Researcher: The target is Cobalamin B12-binding domain-containing protein, possibly just one domain of it. Nothing discussed here has been made or tested in a laboratory: the structures are computed, and so are the effects on binding.
Target sequence: MGKSKPSDVAIEGIPPVSEQEETKRIPERVLIGKVGLDGHDRGAKYVAHILRDAGYEVIYTGIRRTPKQIVETAIQEDVAVIGLSLLSGAHKRLLKQVMDLLKDRGAIDIVVVAGGSIPSSDIPVLKAMGIAEVFTPGVSSQSILEALASLLKARRQAA
Starting binder sequence: PPPREPFKEGIKIRIIFEYKGKEYAFDTPYADPEKQAAYVRKNYGKEHPTEMDDEFYAELRAL

Predicted starting complex, target first:
Amino acid sequence: MGKSKPSDVAIEGIPPVSEQEETKRIPERVLIGKVGLDGHDRGAKYVAHILRDAGYEVIYTGIRRTPKQIVETAIQEDVAVIGLSLLSGAHKRLLKQVMDLLKDRGAIDIVVVAGGSIPSSDIPVLKAMGIAEVFTPGVSSQSILEALASLLKARRQAA
Amino acid sequence: PPPREPFKEGIKIRIIFEYKGKEYAFDTPYADPEKQAAYVRKNYGKEHPTEMDDEFYAELRAL
Repeated sequence: MGKSKPSDVAIEGIPPVSEQEETKRIPERVLIGKVGLDGHDRGAKYVAHILRDAGYEVIYTGIRRTPKQIVETAIQEDVAVIGLSLLSGAHKRLLKQVMDLLKDRGAIDIVVVAGGSIPSSDIPVLKAMGIAEVFTPGVSSQSILEALASLLKARRQAA
Repeated sequence: PPPREPFKEGIKIRIIFEYKGKEYAFDTPYADPEKQAAYVRKNYGKEHPTEMDDEFYAELRAL
């Protein structure tokens, strides 16, 4: 059972400190949009804010966007993630339209996540459509960031 | 696909906004709606003052 010596393991090599240079990367780009008629969704602005602060490039499309407009913008801006805030009622139909349009455009590598007033009973059908994550209204910023980091890592590895 | 350009330094958000059938894109450092509207008026509004009227900014703030 060999074990590394304490002084050989941690000190000389490579302190992963905030002063590492060559960590500059082109940030991934995330589209955040609202699809729906009810204006109660503060979640999209909140998510845009935490993503901006975490260093992502944010495309914010606002309200009343159609699935076609969302997909066109996502492809044009070369986003890695589409994050949609949705109201109950039409969410299954609207998300299916987004997924079908991504398939038609050959852009299924774009990750789609959803939030807003989505009944928990609908989550399995949304996941079956290919929605990667559905966030509840009470989700923490840390949980959102961790989920996105995991999804983006998987996307980079699949490339 | 051709590589995209990163946002310019200091810019973190691109707003894609449709108003009266035209699509606009604004780059801003701000996530706050009031600061976004003020920034867009100051930095974009002088070239299109009749199209970017008071209703334009009211709808932009409501995004």

Researcher: Suppose someone swapped in Arg4Glu + Lys12Arg + Ile13Val. Arg4, in a loop, forms a salt bridge with the target's Glu57 and lies against its Arg29 and Asp78. Lys12 and Ile13, on the first strand, both pack on the target's Arg52. Would that be an upgrade for binding?

Modeller: No, a large predicted downgrade, so the starting design remains the working design. The variant doesn't settle into a reliable predicted position, so there are no new contacts to read. Arg4Glu probably hurts by putting a negative charge near Glu57, but the three mutations aren't separated.

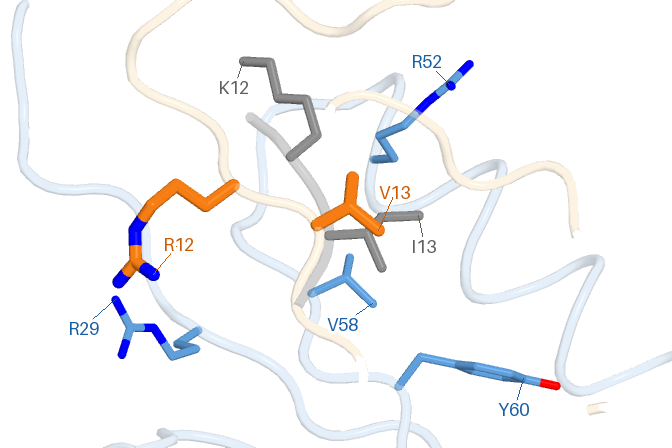
Lys12Arg and Ile13Val near the target's Arg29, Arg52, Val58 and Tyr60, laid onto the earlier pose, with old side chains gray, new ones orange and target residues blue. In every panel, a dashed line is a polar contact in that particular model; the description keeps to bonds found in a majority of the models.

Researcher: Take Phe7Leu + Arg14Lys + Ala31Arg. Phe7 packs on the target's Arg29, Glu57, Val58 and Ile59. Arg14, on the first strand, pairs with Glu77 and packs on Ile59. Ala31, in a loop, touches His49 and Arg52. Does this variant still hold onto the target as well as before?

Modeller: No, it is predicted to hold on far less well, and the working design stands. Its placement is too uncertain to give contacts. Lys14 keeps the positive charge, so a likelier problem is Arg31, which brings a second positive charge towards Arg52. That remains an inference.

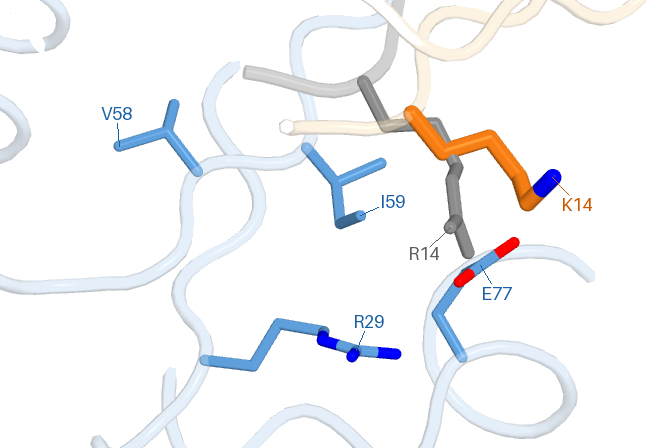
Arg14Lys beside the target's Arg29, Val58, Ile59 and Glu77, laid onto the earlier pose.

Researcher: If we make Arg4Gln + Arg14Met + Ala31Leu, do we lose affinity? The two arginines face acidic target residues, Glu57 and Glu77, while Ala31 sits by His49 and Arg52.

Modeller: Yes, predicted affinity falls sharply, and nothing is carried forward. No dependable arrangement emerges for the new side chains. Gln4 and Met14 are both uncharged, so the likely cost is two salt bridges, though Leu31 could contribute.

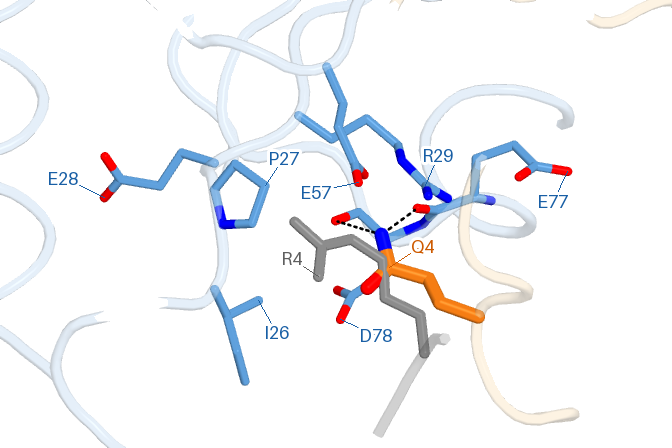
Arg4Gln with the target's Ile26, Pro27, Glu28, Arg29, Glu57, Glu77 and Asp78.

Researcher: Would Arg14Gln + Ile15Lys + Glu18Met leave the binder binding the target any differently from the working design? All three sit on the first strand: Arg14 pairs with the target's Glu77, Ile15 just reaches Tyr60, and Glu18 pairs with Arg65 and hydrogen-bonds with Gln69.

Modeller: Yes, more weakly by prediction, so the working design is unchanged. The predicted placement can't be trusted for detail. Gln14 and Met18 carry no charge, so neither can keep its salt bridge, which probably matters.

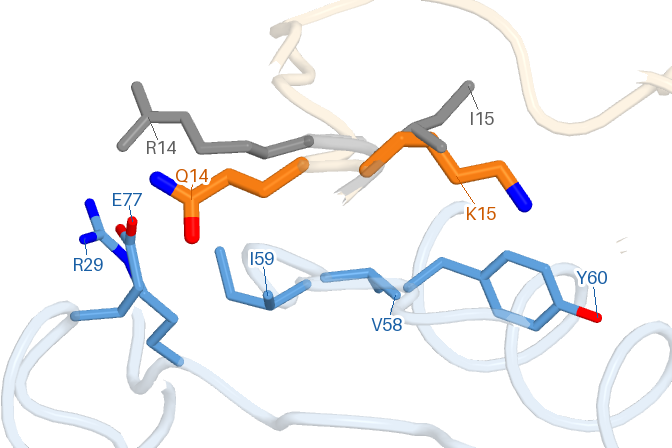
Arg14Gln and Ile15Lys near the target's Arg29, Val58, Ile59, Tyr60 and Glu77, laid onto the earlier pose.

Researcher: Suppose Arg4Asn + Glu18Leu + Arg61Asp were introduced into the binder. Arg4 pairs with the target's Glu57 and Glu18 with its Arg65. Arg61, on the second helix, only just reaches Lys45. What would happen to binding?

Modeller: It would probably weaken a great deal, on the predictions, and the working design stays put. Again the model finds no settled fit. Asn4 and Leu18 each give up a charge that faced its opposite on the target, a plausible cause that can't be separated from Arg61Asp.

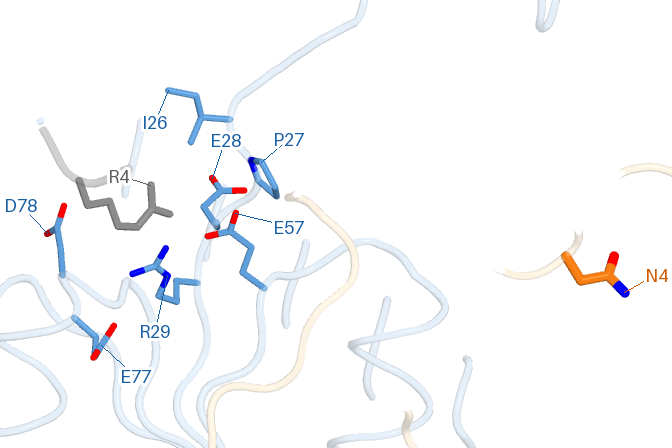
Arg4Asn with the target's Ile26, Pro27, Glu28, Arg29, Glu57, Glu77 and Asp78, laid onto the earlier pose.

Researcher: What's the binding verdict on Arg14Leu + Ile15Leu + Glu18Asp? Arg14 pairs with the target's Glu77, Ile15 skims Tyr60, and Glu18 pairs with Arg65.

Modeller: Unfavorable: much weaker predicted binding, with no change to the working design. The interface isn't resolved well enough to list contacts. Asp18 keeps its negative charge and Leu15 stays greasy, so the lost positive charge at position 14 is the likelier culprit.

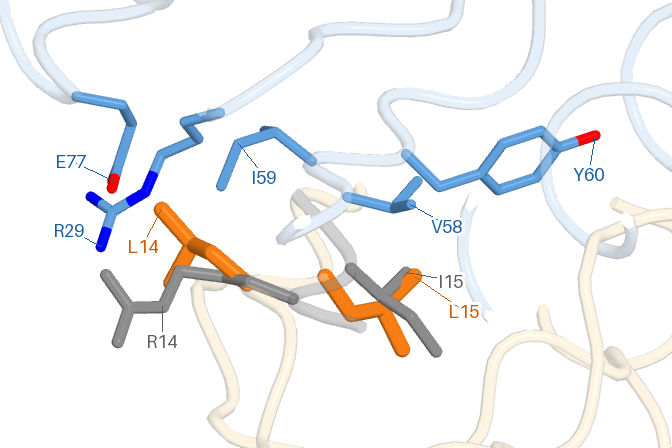
Arg14Leu and Ile15Leu near the target's Arg29, Val58, Ile59, Tyr60 and Glu77, laid onto the earlier pose.

Researcher: Suppose someone swapped in Glu5Gln + Arg14Ser + Ala62Val. Glu5's backbone hydrogen-bonds with the target's Arg29, Arg14 pairs with Glu77, and Ala62, on the second helix, lies at the edge of Lys45 and Ile63. Would that be an upgrade?

Modeller: No, a predicted downgrade, and a large one. The working design is kept. The new side chains have no trustworthy positions. Ser14 is short and uncharged, so it can't replace Arg14's salt bridge, probably part of the loss.

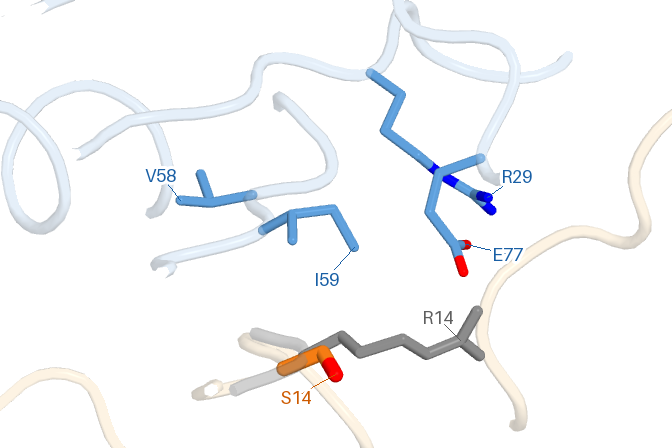
Arg14Ser with the target's Arg29, Val58, Ile59 and Glu77.

Researcher: Does the Phe7Tyr + Glu23Asp + Leu63Gln variant still hold onto the target as well as before? Phe7 packs around the target's Glu57 and Ile59, Glu23 on the second strand pairs with Arg65, and Leu63, near the chain's end, packs on Gly62 while its backbone bonds to Lys45.

Modeller: No, it is predicted to hold on less well, so the working design continues. No clear binding arrangement comes out. Tyr7 is still aromatic and Asp23 still negative, so the contacts don't explain the loss.

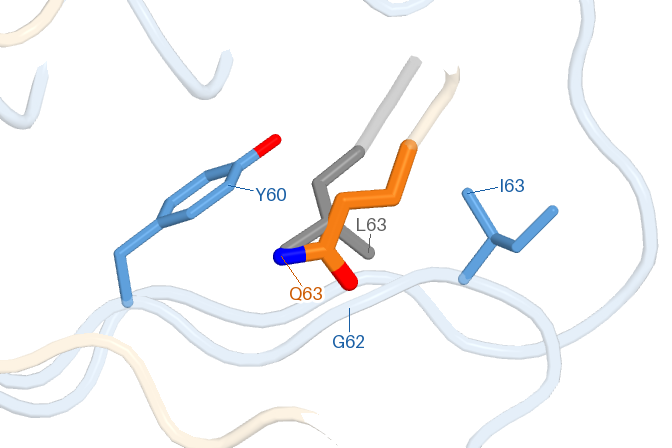
Leu63Gln with the target's Tyr60, Gly62 and Ile63.

Researcher: If we make Pro6Glu + Ile15Lys + Ile16Pro, do we lose affinity? Pro6 grazes the target's Arg29 and Glu57, and Ile15 grazes Tyr60. Ile16 packs on Thr61, and its backbone pairs with Tyr60's.

Modeller: Yes, a steep predicted fall, and the working design holds its place. The model can't place this variant reliably. Proline generally suits strands poorly, so Pro16 may disturb the pairing with Tyr60, but the other two mutations could also contribute.

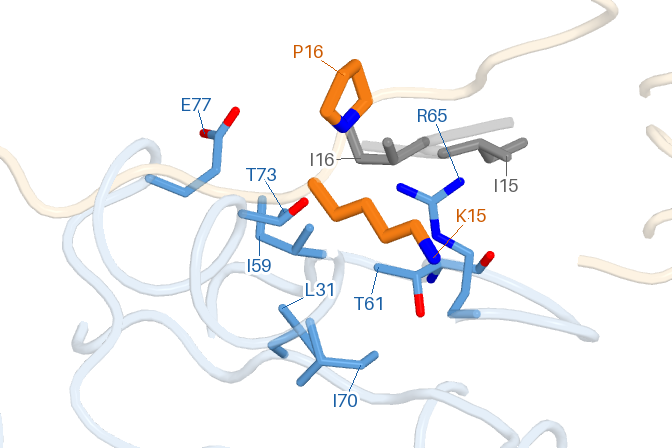
Ile16Pro and Ile15Lys near the target's Leu31, Ile59, Thr61, Arg65, Ile70, Thr73 and Glu77, laid onto the earlier pose.

Researcher: Would Phe7Trp + Ile16Trp + Ala31Arg leave the binder binding any differently from the working design? Phe7 packs against the target's Arg29, Glu57, Val58 and Ile59, Ile16 against Thr61, and Ala31 against His49 and Arg52.

Modeller: Yes, far more weakly, according to the predictions. The working design is still the start, and this variant offers no readable contacts. All three new side chains are bigger than the old ones, so crowding is a reasonable guess.

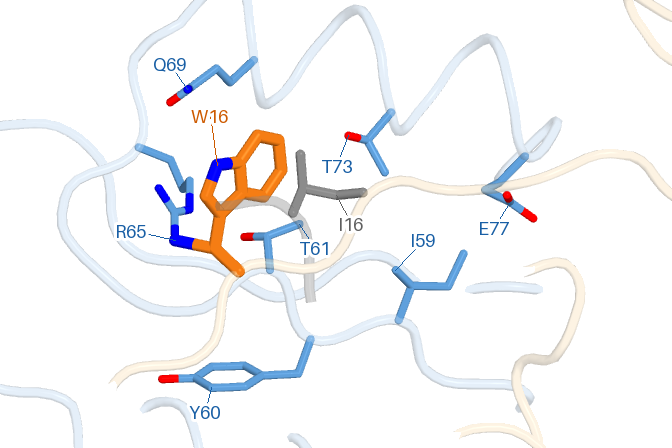
Ile16Trp with the target's Ile59, Tyr60, Thr61, Arg65, Gln69, Thr73 and Glu77.

Researcher: Suppose Pro3Lys + Glu5Pro + Ala31Ser were introduced. Pro3 has no steady target contact, Glu5 bonds to Arg29 through its backbone, and Ala31 packs on His49 and Arg52. What would happen to binding?

Modeller: It would likely improve, by prediction, and all three mutations enter the working design. Lys3 just reaches the target's Gln76, and Pro5 keeps the backbone bond to Arg29. Ser31 packs on His49 and hydrogen-bonds with it, which its polarity allows. Phe7 loses its contact with Val58 and its backbone bond to Glu57. Which mutation helps is unresolved.

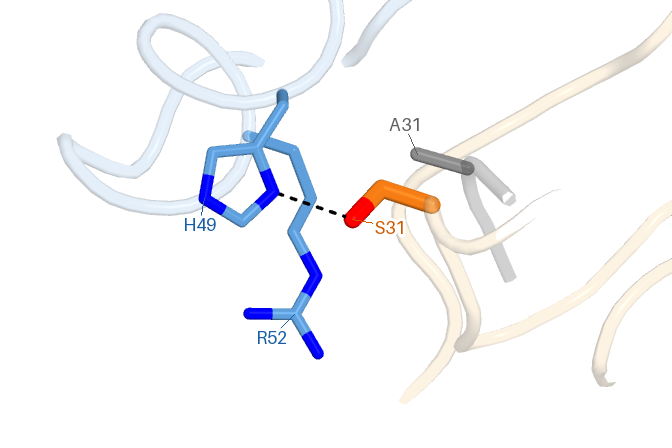
Ala31Ser with the target's His49 and Arg52.

Researcher: What's the binding verdict on Arg4Asn + Pro5Arg + Ile13Tyr? Arg4 pairs with the target's Glu57, Pro5's backbone bonds to Arg29, and Ile13 packs on Arg52.

Modeller: Unfavorable: weaker predicted binding, so the working design keeps its own residues. Asn4 hydrogen-bonds with Arg29 and Asp78, Arg5 retains the backbone bond, and Tyr13 spreads over Ala48, Arg52, Val58 and Tyr60. More contact at 13 doesn't rescue the variant. The missing charge at position 4 is a likely factor.

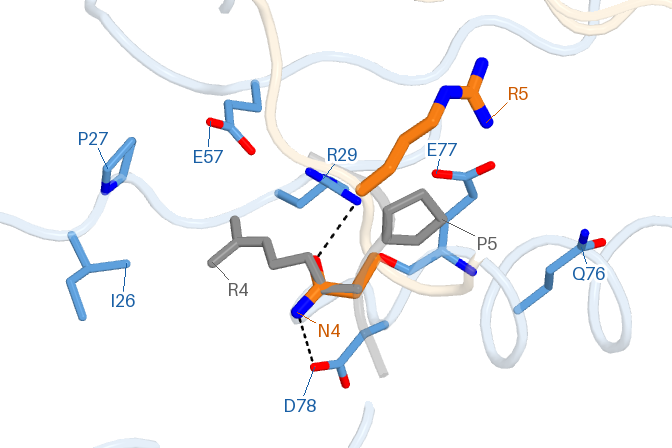
Arg4Asn and Pro5Arg near the target's Ile26, Pro27, Arg29, Glu57, Gln76, Glu77 and Asp78.

Researcher: Suppose someone swapped in Phe7Met + Glu18Gln + Ser31Gly. Phe7 now packs on the target's Arg29, Glu57 and Ile59, Glu18 pairs with Arg65, and Ser31 bonds to and packs on His49. Would that be an upgrade?

Modeller: No, a large predicted downgrade, and the working design is untouched. Met7 touches only Glu57, Gln18 packs on Arg65 without a salt bridge, and Gly31 keeps just a backbone bond to His49. The narrower contact at 7 and lost charge at 18 probably both count.

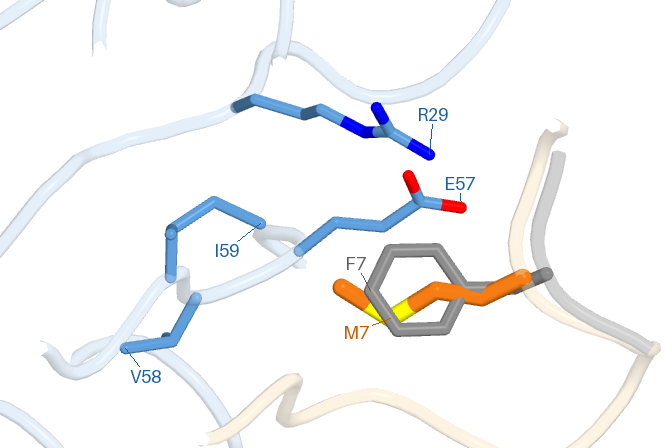
Phe7Met with the target's Arg29, Glu57, Val58 and Ile59.

Researcher: Does the Lys12Ser + Phe26Leu + Leu63Gln variant still hold onto the target as well as before? Lys12 packs on Arg52 and bonds to Gly55's backbone. Phe26, on the second strand, has no steady target contact. Leu63 packs on Tyr60 and Gly62.

Modeller: Yes, and even better, by prediction, so all three join the working design. Ser12 hydrogen-bonds with Arg52 and keeps its strand pairing with Val58. Leu26 still makes no steady contact. Gln63 keeps its backbone bond to Tyr60 but loses the packing. Removing a positive charge beside Arg52 may help, though no mutation is tested alone.

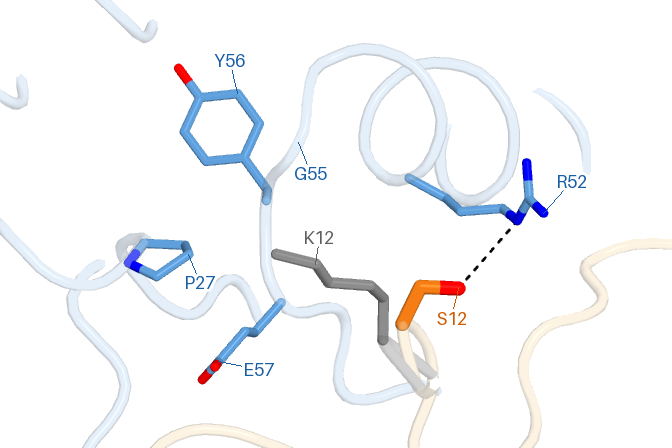
Lys12Ser with the target's Pro27, Arg52, Gly55, Tyr56 and Glu57.

Researcher: If we make Arg4Tyr + Phe7Leu + Ile16Val, do we lose affinity? Arg4 lies against the target's Arg29 and Asp78, Phe7 against Arg29, Glu57 and Ile59, and Ile16 against Ile59 and Thr61.

Modeller: Yes, predicted affinity falls, and none of these is adopted. The binder shifts on the target. Tyr4 packs on Glu77, Leu7 only on Glu57, and Val16 on Thr73, while Glu18 loses its salt bridge with Arg65. Losing Arg4's positive charge near Asp78 is one probable cause.

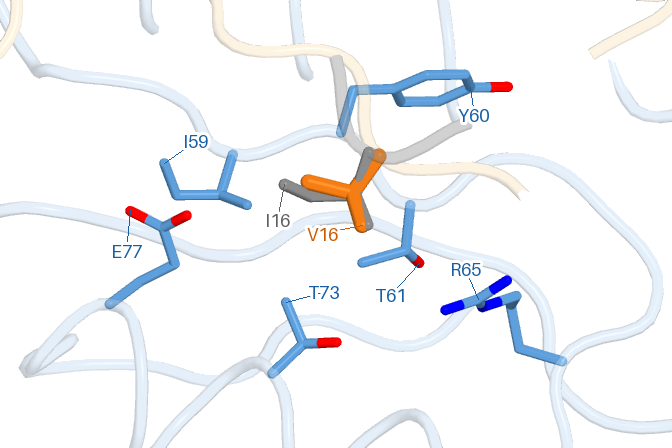
Ile16Val with the target's Ile59, Tyr60, Thr61, Arg65, Thr73 and Glu77.

Researcher: Would Pro5Ala + Ile11Leu + Thr50Glu leave the binder binding any differently from the working design? Pro5 touches Arg29 through its backbone alone, and loop residues Ile11 and Thr50 have no steady target contact.

Modeller: Yes, more strongly, the predictions say, and the working design takes all three. Ala5 keeps the backbone bond, and 11 and 50 still touch nothing steadily. Nearby, Pro1 and Arg4 gain backbone bonds to Gln76, and Lys3 packs on Asp78, its opposite in charge. But Ser12 loses its bond to Arg52 and Glu18 its salt bridge with Arg65, so contacts only partly explain the gain.

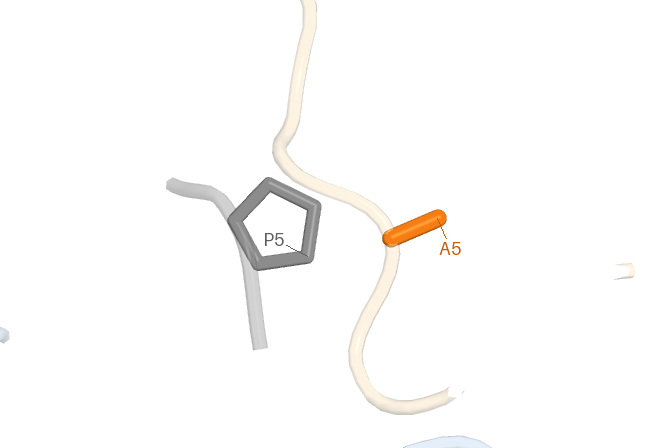
Pro5Ala, with the old binder laid onto the new pose and no target residue close enough to be drawn.

Researcher: Suppose Pro6Tyr + Ile13Phe + Ala62Lys were introduced. Pro6 brushes the target's Arg29, Ile13 packs on Arg52, and Ala62 lies near Gly39, His40 and Ile63. What would happen to binding?

Modeller: It would probably weaken severely, on the predictions, leaving the working design as it was. Phe13 reaches Ala48, Arg52, Val58 and Tyr60, but Tyr6 and Lys62 make only marginal contacts. The binder shifts, and Pro1 and Lys3 lose their contacts with Gln76 and Asp78. The bulk of the new side chains may force that shift.

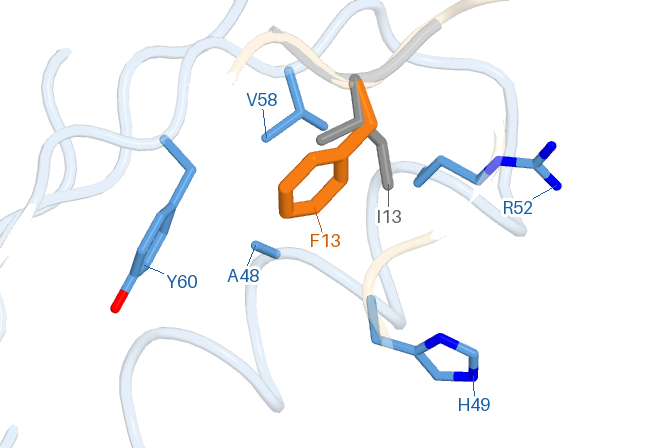
Ile13Phe with the target's Ala48, His49, Arg52, Val58 and Tyr60, the old binder laid onto the new pose.

Researcher: Which design comes out best overall?

Modeller: The one completed by Pro5Ala + Ile11Leu + Thr50Glu. It is predicted to bind far more strongly than the start.
Final binder sequence: PPKRAPFKEGLSIRIIFEYKGKEYALDTPYSDPEKQAAYVRKNYGKEHPEEMDDEFYAELRAQ

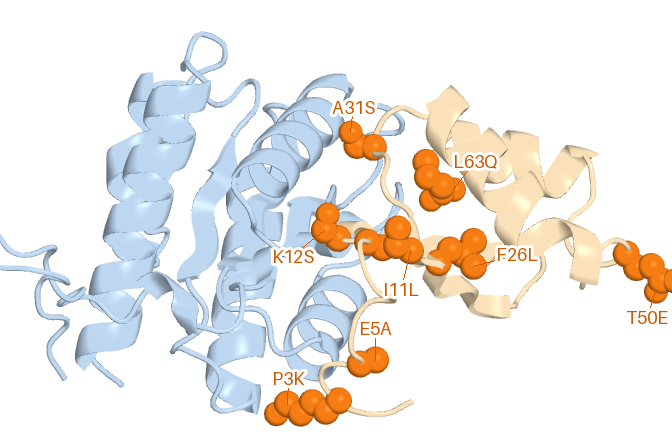
The whole final complex, with the target pale blue, the binder pale orange and side chains that differ from the start as orange spheres.

Researcher: So what does this target want from a binder?

Modeller: The predictions favor positive charge at positions 4 and 14, facing the target's acidic Glu57, Asp78 and Glu77. Every variant that replaces either arginine is predicted weaker, even the one with Lys14, though always alongside other mutations. They also favor Phe7 against Arg29, Glu57 and Ile59, and isoleucine at 13 and 16 on the strand that pairs with Val58 and Tyr60. Larger aromatics at 13 gain contacts without a predicted benefit.

Near Arg52 and His49, small polar residues look suitable: Ser12 and Ser31 both arrive in improved variants. Extra positive charge there is best avoided. Position 5 works through its backbone, and Pro and Ala both appear in gains. Gln63 appears in one loss and one gain, so its own effect is open. Negative charge at 18 and 23 suits Arg65, but the best design keeps only Glu23's salt bridge, so Glu18's role is less certain. Because mutations always came in threes, these are preferences to test separately, not proven rules.